# Mutational analysis of a nanobody designed against a molybdopterin synthase subunit

The target was the molybdopterin synthase sulfur carrier subunit from Candidatus Aeolococcus gillhamiae.

Target sequence: MTGSAPPLEIRVLLFGMLRERLHAARLCIHEPVATVSELWDVVTTGRPDVATTRGSVRCACNLEYCQWDAPLTNGDEVAFMPPVCGG

Starting nanobody, numbered sequentially along the chain: EVQLVESGGGLVQPGGSLRLSCAASGRTSNVYRMGWYRQAPGKGRELVAGIEVARGETGYADSVKGRFTISRDNAKNTLYLQMNSLRPEDTAVYYCAFLGVRRGGEVLHLTLYWGQGTLVTVSS

Structure prediction before any mutation:
Amino acid sequence: MTGSAPPLEIRVLLFGMLRERLHAARLCIHEPVATVSELWDVVTTGRPDVATTRGSVRCACNLEYCQWDAPLTNGDEVAFMPPVCGG
Amino acid sequence: EVQLVESGGGLVQPGGSLRLSCAASGRTSNVYRMGWYRQAPGKGRELVAGIEVARGETGYADSVKGRFTISRDNAKNTLYLQMNSLRPEDTAVYYCAFLGVRRGGEVLHLTLYWGQGTLVTVSS
Repeated sequence: MTGSAPPLEIRVLLFGMLRERLHAARLCIHEPVATVSELWDVVTTGRPDVATTRGSVRCACNLEYCQWDAPLTNGDEVAFMPPVCGG
Repeated sequence: EVQLVESGGGLVQPGGSLRLSCAASGRTSNVYRMGWYRQAPGKGRELVAGIEVARGETGYADSVKGRFTISRDNAKNTLYLQMNSLRPEDTAVYYCAFLGVRRGGEVLHLTLYWGQGTLVTVSS
């Protein structure tokens, strides 16, 4: 009823301490997210302790490093990669 | 389809307490994580507390740590937020959110459900 942008389907890969703390390695998010930053907010829903680690996490979209404000397209695959030594 | 309804908001003096509830209806099996967000007028939505369902792990934003407690009642399918030592800066509309498993397996297919919100005003 209420109109909004159509949701995207975004595949998410989680590594290191993110995989460990979120207890998942692979997700598929079906939400109206526009940027990698918004996707991160969905992925960390209910884990503010993990959400605050964003500053040490690198992201990649479709195998290329990207910025947090990078736009998303339906079917994109986003990886969140925490530091190895901090893992 | 899951529907979330918050309650328990109201007007309270600084230092007071409130207990928010979030009742889920519809198909609520296989919830991955739950959380409470808040949004003050003119500000963005802030994640304040969360709970991971399978393991019961909880987390809090620094601004509420030690004052707020998240909990759930499995039997009633209800999420709670106990808010103590309330401050004027806690004034906001509080929303619950459930991150539900739409389809499990090797890849978790997730969708996010939001409630309509309940207003908390902390003021003398």

All structures and binding effects described here were predicted by computation, not measured.

## Mutant 1

Gly59→Asp in CDR2 and Thr111→Tyr in CDR3 were strongly disfavored by the calculation relative to the starting design, the first template. Asp59 formed a salt bridge with target Arg47 and packed against target Pro48 and Asp49, which brought like charges together. Tyr111 rested on target His30, giving up the threonine's hydrogen bond to target Glu31. Framework Tyr37 also lost its hydrogen bond to target Thr45. These costs may have outweighed the gains, and the template was kept.

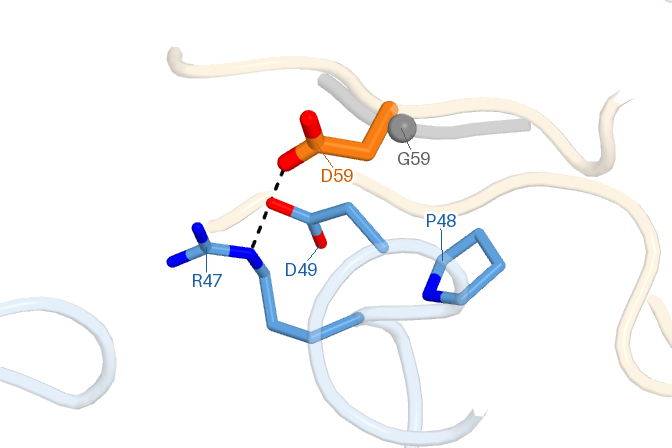
Gly59→Asp beside target Arg47, Pro48 and Asp49, with the old side chain gray, the new one orange and target residues blue. Dashes in these pictures mark polar contacts in a single prediction; the description keeps to bonds found in a majority of the models.

## Mutant 2

The combination of Arg33→Asn and Met34→Ile in CDR1 with Gly104→Asp in CDR3 underperformed the template in silico. Arg33 had hydrogen-bonded to the backbone of target Val43 and Thr45 and lain against target Arg47. The shorter Asn33 kept only the Thr45 bond and packed on target Thr45 and Gly46. Binder residue 34 still only grazed the target, and residue 104 had no stable contact. The reduced reach at position 33 was a possible cause, but was not tested alone.

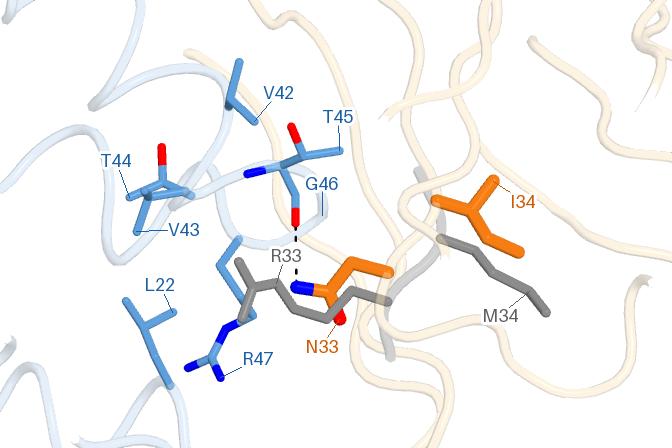
Arg33→Asn and Met34→Ile with target Leu22 and Val42 through Arg47.

## Mutant 3

The calculation disfavored Glu52→Ser in CDR2 combined with Leu99→Ser and Leu110→Met in CDR3. Binder residue 52 remained peripheral, while Ser99 lost the leucine's packing on target Thr45. Met110 still contacted target Leu27 and Ile29 and reached Val43, but lost the backbone bond to target His30. The nanobody shifted, breaking the bonds from its Tyr32 and Arg33 to the backbone of target Leu22 and Thr45, respectively. One or both leucines may have helped to seat it.

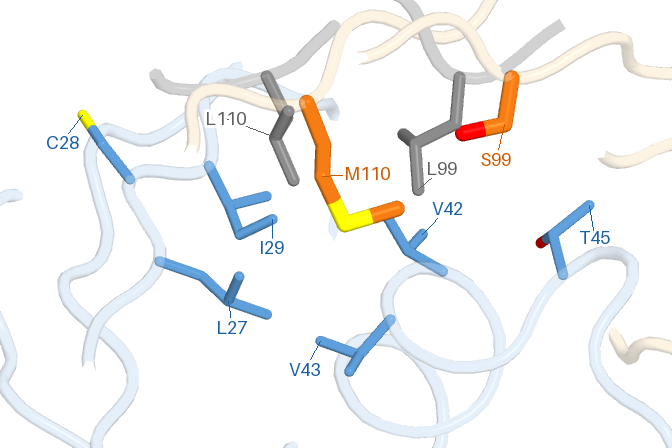
Leu110→Met and Leu99→Ser with target Leu27, Cys28, Ile29, Val42, Val43 and Thr45.

## Mutant 4

Arg33→Asn, Gly59→Asp and Thr111→Tyr together outperformed the template in silico. Asn33 retained the bond to the backbone of target Thr45 and the packing on target Arg47. Asp59 hydrogen-bonded to the backbone of target Asp49, despite their like charges, and Tyr111 lay against target His30. Framework Tyr37 traded its bond to target Thr45 for one to the backbone of target Gly46.

Only Asn33 distinguished this design from mutant 1, so it accounted for the recovery in this background. Removing a positive charge beside target Arg47 may have helped, although mutant 2 showed that Asn33 did not guarantee a gain. This mutant became the template.

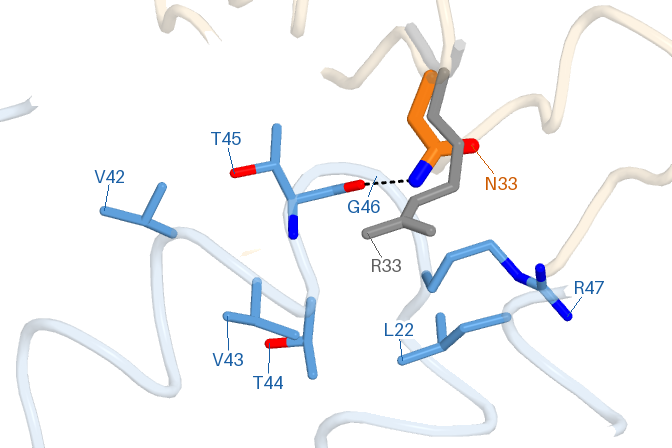
Arg33→Asn with target Leu22 and Val42 through Arg47.

## Mutant 5

With Asn33→Ser, Leu110→Phe and Leu112→Arg, the design underperformed by a wide margin in silico. No reliable complex was predicted, so new contacts could not be assessed. In the template, Leu110 packed against target Leu27 and Ile29, and Leu112 against target Glu31 and Thr45. A rigid ring or a long charged side chain may have fitted poorly there, and serine may have been too short to replace Asn33 at target Thr45.

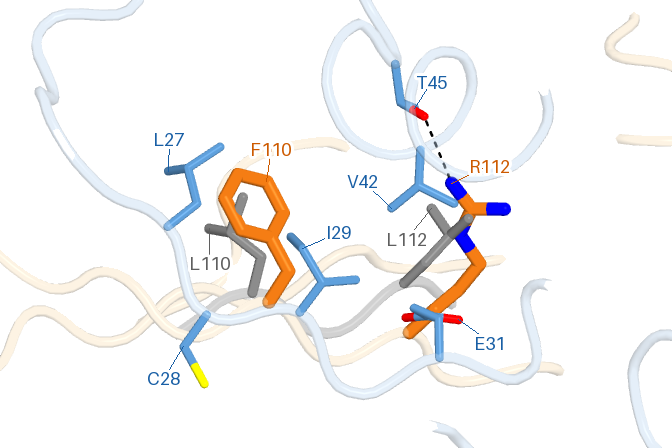
Leu110→Phe and Leu112→Arg with target Leu27, Cys28, Ile29, Glu31, Val42 and Thr45.

## Mutant 6

The CDR3 mutations Leu99→Val, His109→Ser and Tyr111→Trp were heavily disfavored by the calculation. The binding mode became uncertain. Template His109 had packed on target Cys28 and His30 and hydrogen-bonded to the latter, with Tyr111 also against His30 and Leu99 on target Thr45. Shortening the binder's side chains at 99 and 109 plausibly removed packing, while tryptophan may have been too bulky.

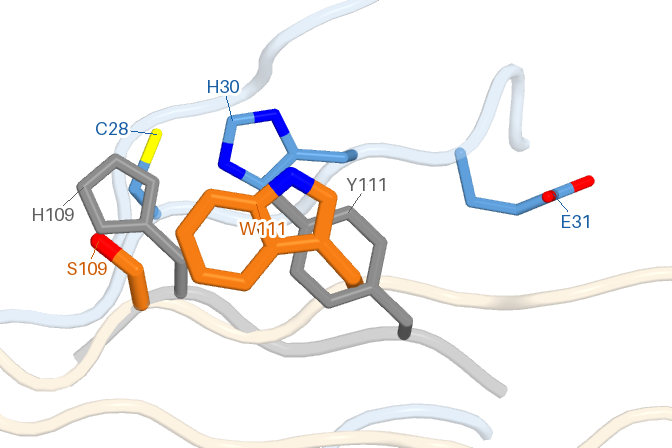
His109→Ser and Tyr111→Trp with target Cys28, His30 and Glu31.

## Mutant 7

Tyr32→Met in CDR1 and Gly100→Leu in CDR3 were favored by the calculation. Met32 gave up the tyrosine's hydrogen bond to the backbone of target Leu22 and only brushed that residue. Binder residue 100 had no lasting target contact before or after, and binder Leu108 lost its packing on target Ala24. The contacts did not explain the gain, which might have arisen within the loops. Both mutations entered the template.

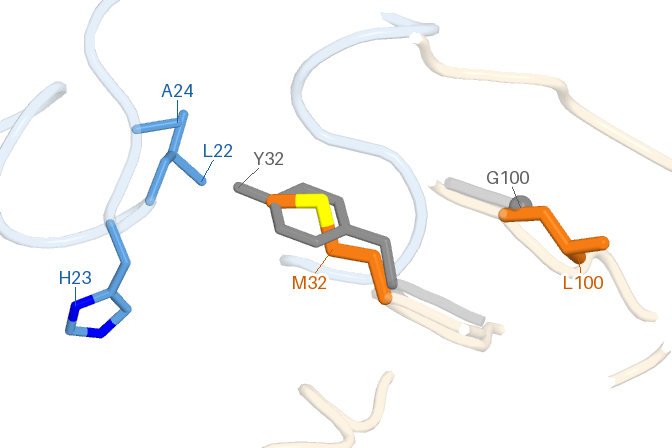
Tyr32→Met and Gly100→Leu with target Leu22, His23 and Ala24.

## Mutant 8

Met34→Ile with Glu106→Asp in CDR3 performed about as well as the template in silico. Ile34, like the methionine, scarcely met target Gly46. Asp106 formed a salt bridge with target Arg26, which the longer glutamate had only grazed. The new charge pair brought no net benefit in this combination, and neither mutation was retained.

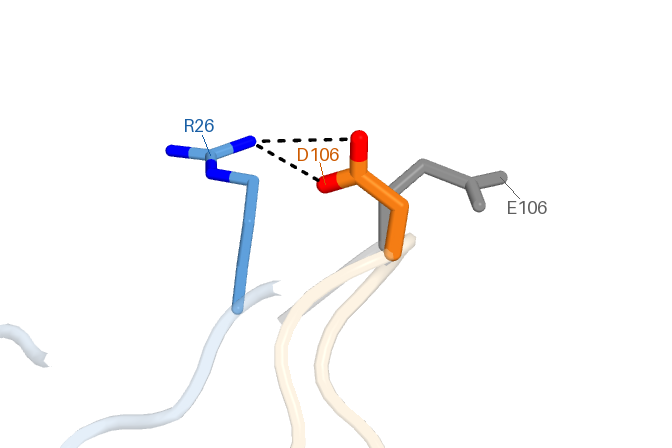
Glu106→Asp beside target Arg26.

## Mutant 9

The calculation strongly disfavored Leu108→Phe together with His109→Ala. The nanobody could not be placed with confidence. Template Leu108 formed backbone hydrogen bonds with target Arg26 and Cys28, as neighboring β-strands do, and packed on target Leu27. Phenylalanine may have crowded this pairing, and alanine could not reproduce the histidine's side-chain bond to target His30.

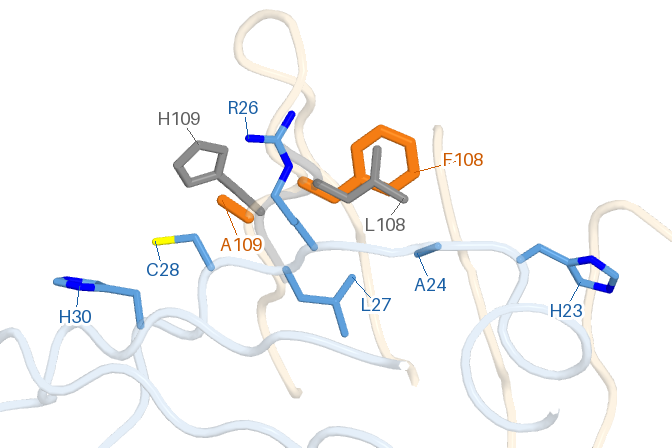
Leu108→Phe and His109→Ala with target His23, Ala24, Arg26, Leu27, Cys28 and His30.

## Mutant 10

The reversion Met32→Tyr, paired with Ala97→Leu at the base of CDR3, markedly underperformed in silico. Tyr32 regained its bond to the backbone of target Leu22, and Leu97 packed on target Thr45, which alanine had hardly reached. However, binder Asn33 lost its packing on target Arg47, and binder Tyr37 switched its backbone partner from target Gly46 to Asp41. Added bulk at position 97 may have disturbed this region, although the reversion could also have contributed.

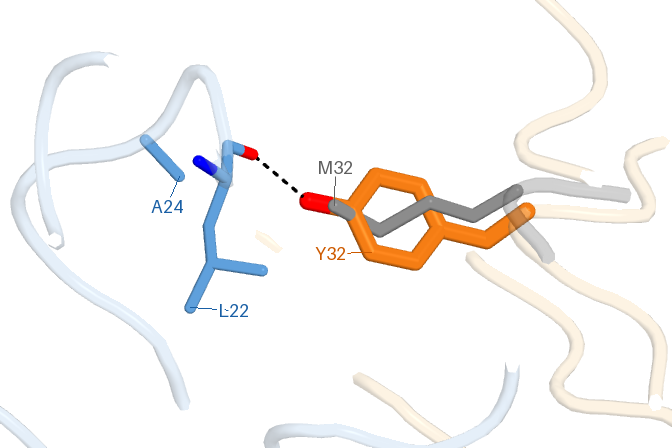
Met32→Tyr with target Leu22 and Ala24.

## Mutant 11

Gly56→Asp in CDR2, with Gly104→Asp and Glu106→Asp in CDR3, outperformed the template in silico. Asp106 again formed the salt bridge with target Arg26, whereas binder residues 56 and 104 still made no persistent contact. Binder Leu108 regained target Ala24, and binder Val107 lost target Cys28. Because the same bridge had brought no net gain in mutant 8, it could not be given sole credit. Added negative charge may have complemented target Arg26 and Arg47 at a distance. All three mutations were carried into the template.

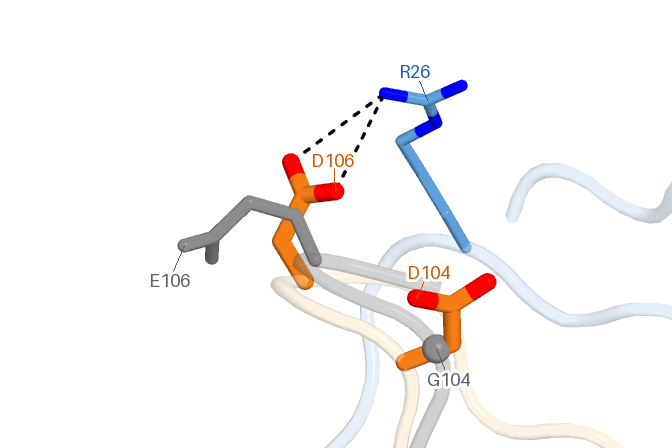
Glu106→Asp and Gly104→Asp with target Arg26.

## Mutant 12

Gly50→Asp and Arg55→Glu in CDR2, combined with Leu110→Val, were sharply disfavored by the calculation. No dependable pose emerged. In the template, Gly50 lay near target Gly46 and Pro48, possibly leaving little room for a side chain, and Arg55 hydrogen-bonded to and packed on target His23. The charge reversal may have broken that contact, while valine offered less reach toward target Leu27 and Ile29.

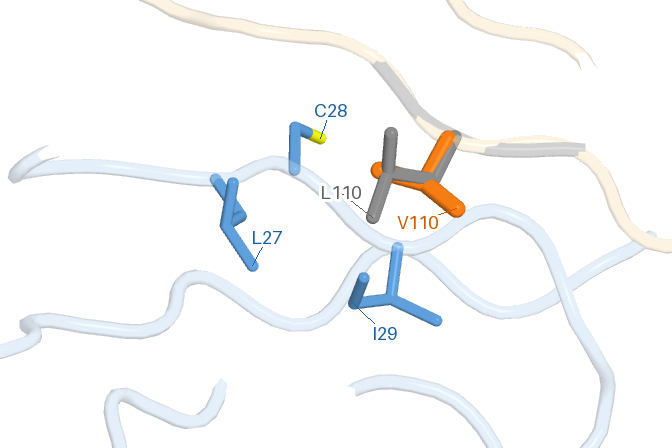
Leu110→Val with target Leu27, Cys28 and Ile29.

## Mutant 13

A design carrying Arg55→Leu and His109→Val fell far short of the template in silico. Its position on the target was unresolved. The original residues had hydrogen-bonded to target His23 and His30, respectively. Neither aliphatic side chain could form such a bond, which suggested that polar character mattered at one or both sites.

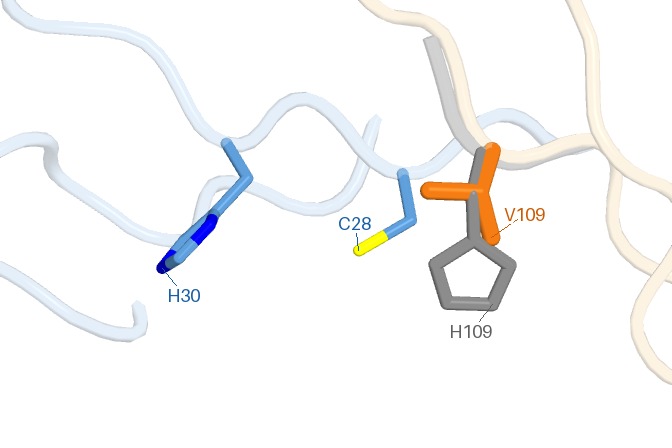
His109→Val with target Cys28 and His30.

## Mutant 14

Gly35→Glu in CDR1, Gly50→Phe and Tyr111→Trp were strongly disfavored as a set. The calculation produced no credible complex. Both template glycines lay near target Gly46, so large replacements may have obstructed the approach of that loop. Tryptophan replaced the ring resting on target His30, as in mutant 6, but again its own effect could not be separated.

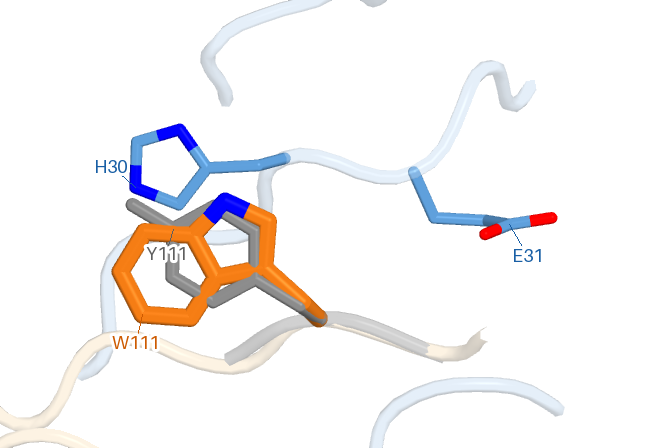
Tyr111→Trp with target His30 and Glu31.

## Mutant 15

Leu99→Asn, His109→Val and Leu112→His underperformed substantially in silico. Asn99 still packed on target Thr45, and Val109 on target Cys28 and His30, but the hydrogen bond to His30 was gone. His112 kept the backbone bond to target Glu31, hydrogen-bonded to target Thr45 and exchanged packing on Glu31 for target Val42. Elsewhere, binder Asn33 lost its bond to Thr45, and binder Asp106 and Val107 released target Arg26. Polar replacements around Thr45 may have unsettled the wider interface.

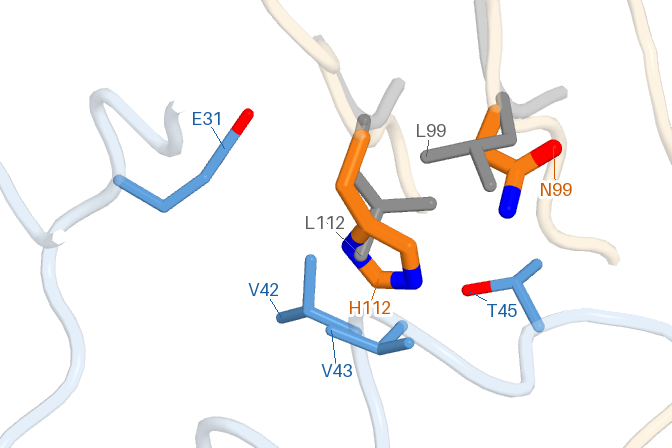
Leu112→His and Leu99→Asn with target Glu31, Val42, Val43 and Thr45.

## Mutant 16

The calculation disfavored the CDR3 set Val107→Asp, Tyr111→Ile and Leu112→Val. Asp107 gained a salt bridge with target Arg26 and touched target Cys28, but lost the valine's packing on target Leu27. Ile111 no longer contacted target His30. Val112 held the backbone bond to target Glu31 without packing on it or on target Thr45, and binder Leu110 lost its backbone bond to His30. The salt bridge apparently did not compensate for this loosened end of the pairing.

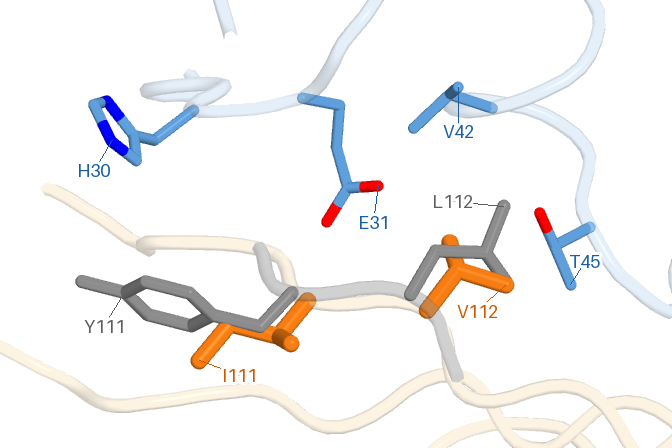
Leu112→Val and Tyr111→Ile with target His30, Glu31, Val42 and Thr45.

## Mutant 17

Restoring arginine through Asn33→Arg, together with Leu108→Arg, led to a large underperformance in silico. Arg33 recovered its bond to the backbone of target Val43 and packed along target Thr45 to Arg47, but binder Tyr37 lost its bond to target Gly46. Arg108 kept the strand pairing and bonded to the backbone of target His23, yet lost the packing on target Leu27. That loss, and added positive charge near the target's arginines, may have outweighed the new contacts, including a salt bridge from binder Asp59 to target Arg47.

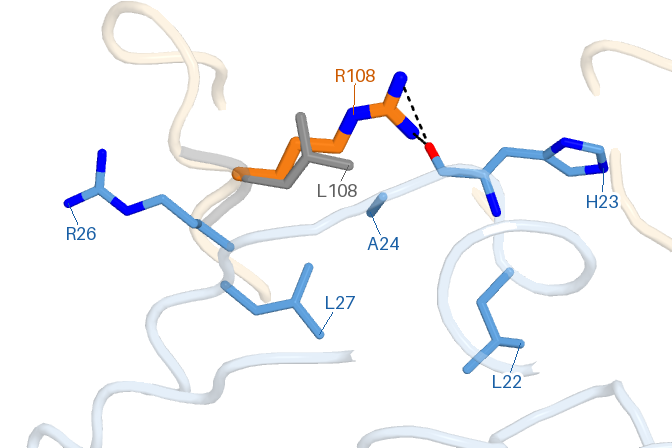
Leu108→Arg with target Leu22, His23, Ala24, Arg26 and Leu27.

## Mutant 18

Arg55→Ser, Leu110→Ile and Tyr111→Phe were disfavored by the calculation. Ile110 preserved the leucine's packing and backbone bonds, and Phe111 still rested on target His30. Ser55 lost the arginine's hold on target His23, although binder Glu52 formed a hydrogen bond there instead. The loss at position 55 was the most visible explanation, but subtler costs from the conservative mutations could not be excluded.

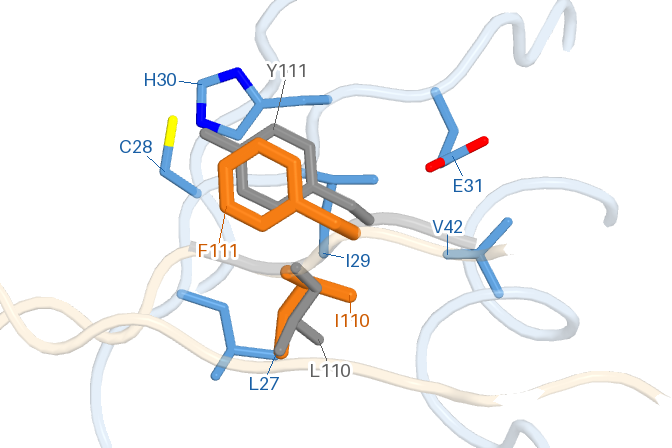
Leu110→Ile and Tyr111→Phe with target Leu27 through Glu31 and Val42.

## Final design and target preferences

Mutant 11 was the best design overall. It had a confidently predicted interface and far outperformed the starting nanobody in silico. It carried Tyr32→Met, Arg33→Asn, Gly56→Asp, Gly59→Asp, Gly100→Leu, Gly104→Asp, Glu106→Asp and Thr111→Tyr.

Final sequence: EVQLVESGGGLVQPGGSLRLSCAASGRTSNVMNMGWYRQAPGKGRELVAGIEVARDETDYADSVKGRFTISRDNAKNTLYLQMNSLRPEDTAVYYCAFLLVRRDGDVLHLYLYWGQGTLVTVSS

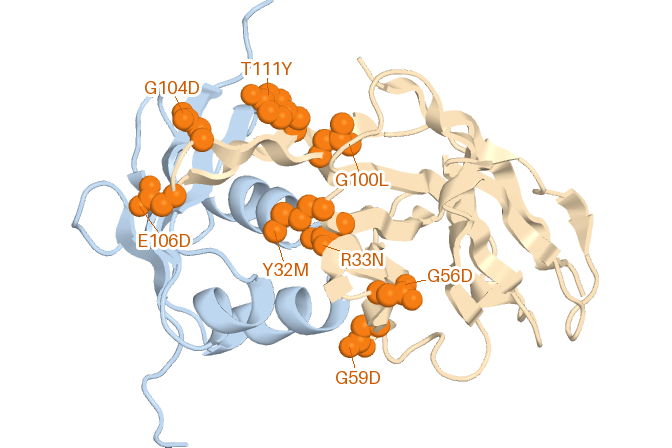
The whole final complex, with the target pale blue, the binder pale orange and side chains that differ from the start as orange spheres.

The predictions favored a CDR3 that paired with the target strand from Arg26 to Glu31 through the backbone of binder Leu108, Leu110 and Leu112. Leucine suited these positions, covering target Ala24, Leu27, Ile29 and Thr45, with support from binder Val107 and Leu99. Target His30 was best met by the hydrogen-bonding His109 and the aromatic Tyr111, and target His23 by the long, polar Arg55.

At the target segment from Thr45 to Asp49, the best design placed a neutral hydrogen-bonding residue, Asn33, alongside binder Tyr37, Leu47, Glu52 and Asp59. Added acidic residues, including Asp106 opposite target Arg26, were favored only in certain combinations.

The calculations argued against replacing the interface leucines, removing the hydrogen bonds of binder residues 55 and 109, enlarging binder residues 35, 50 or 97, and adding arginine at binder positions 33, 108 or 112. These preferences were inferred mostly from combined mutations, in which a new salt bridge or hydrogen bond did not reliably improve predicted binding.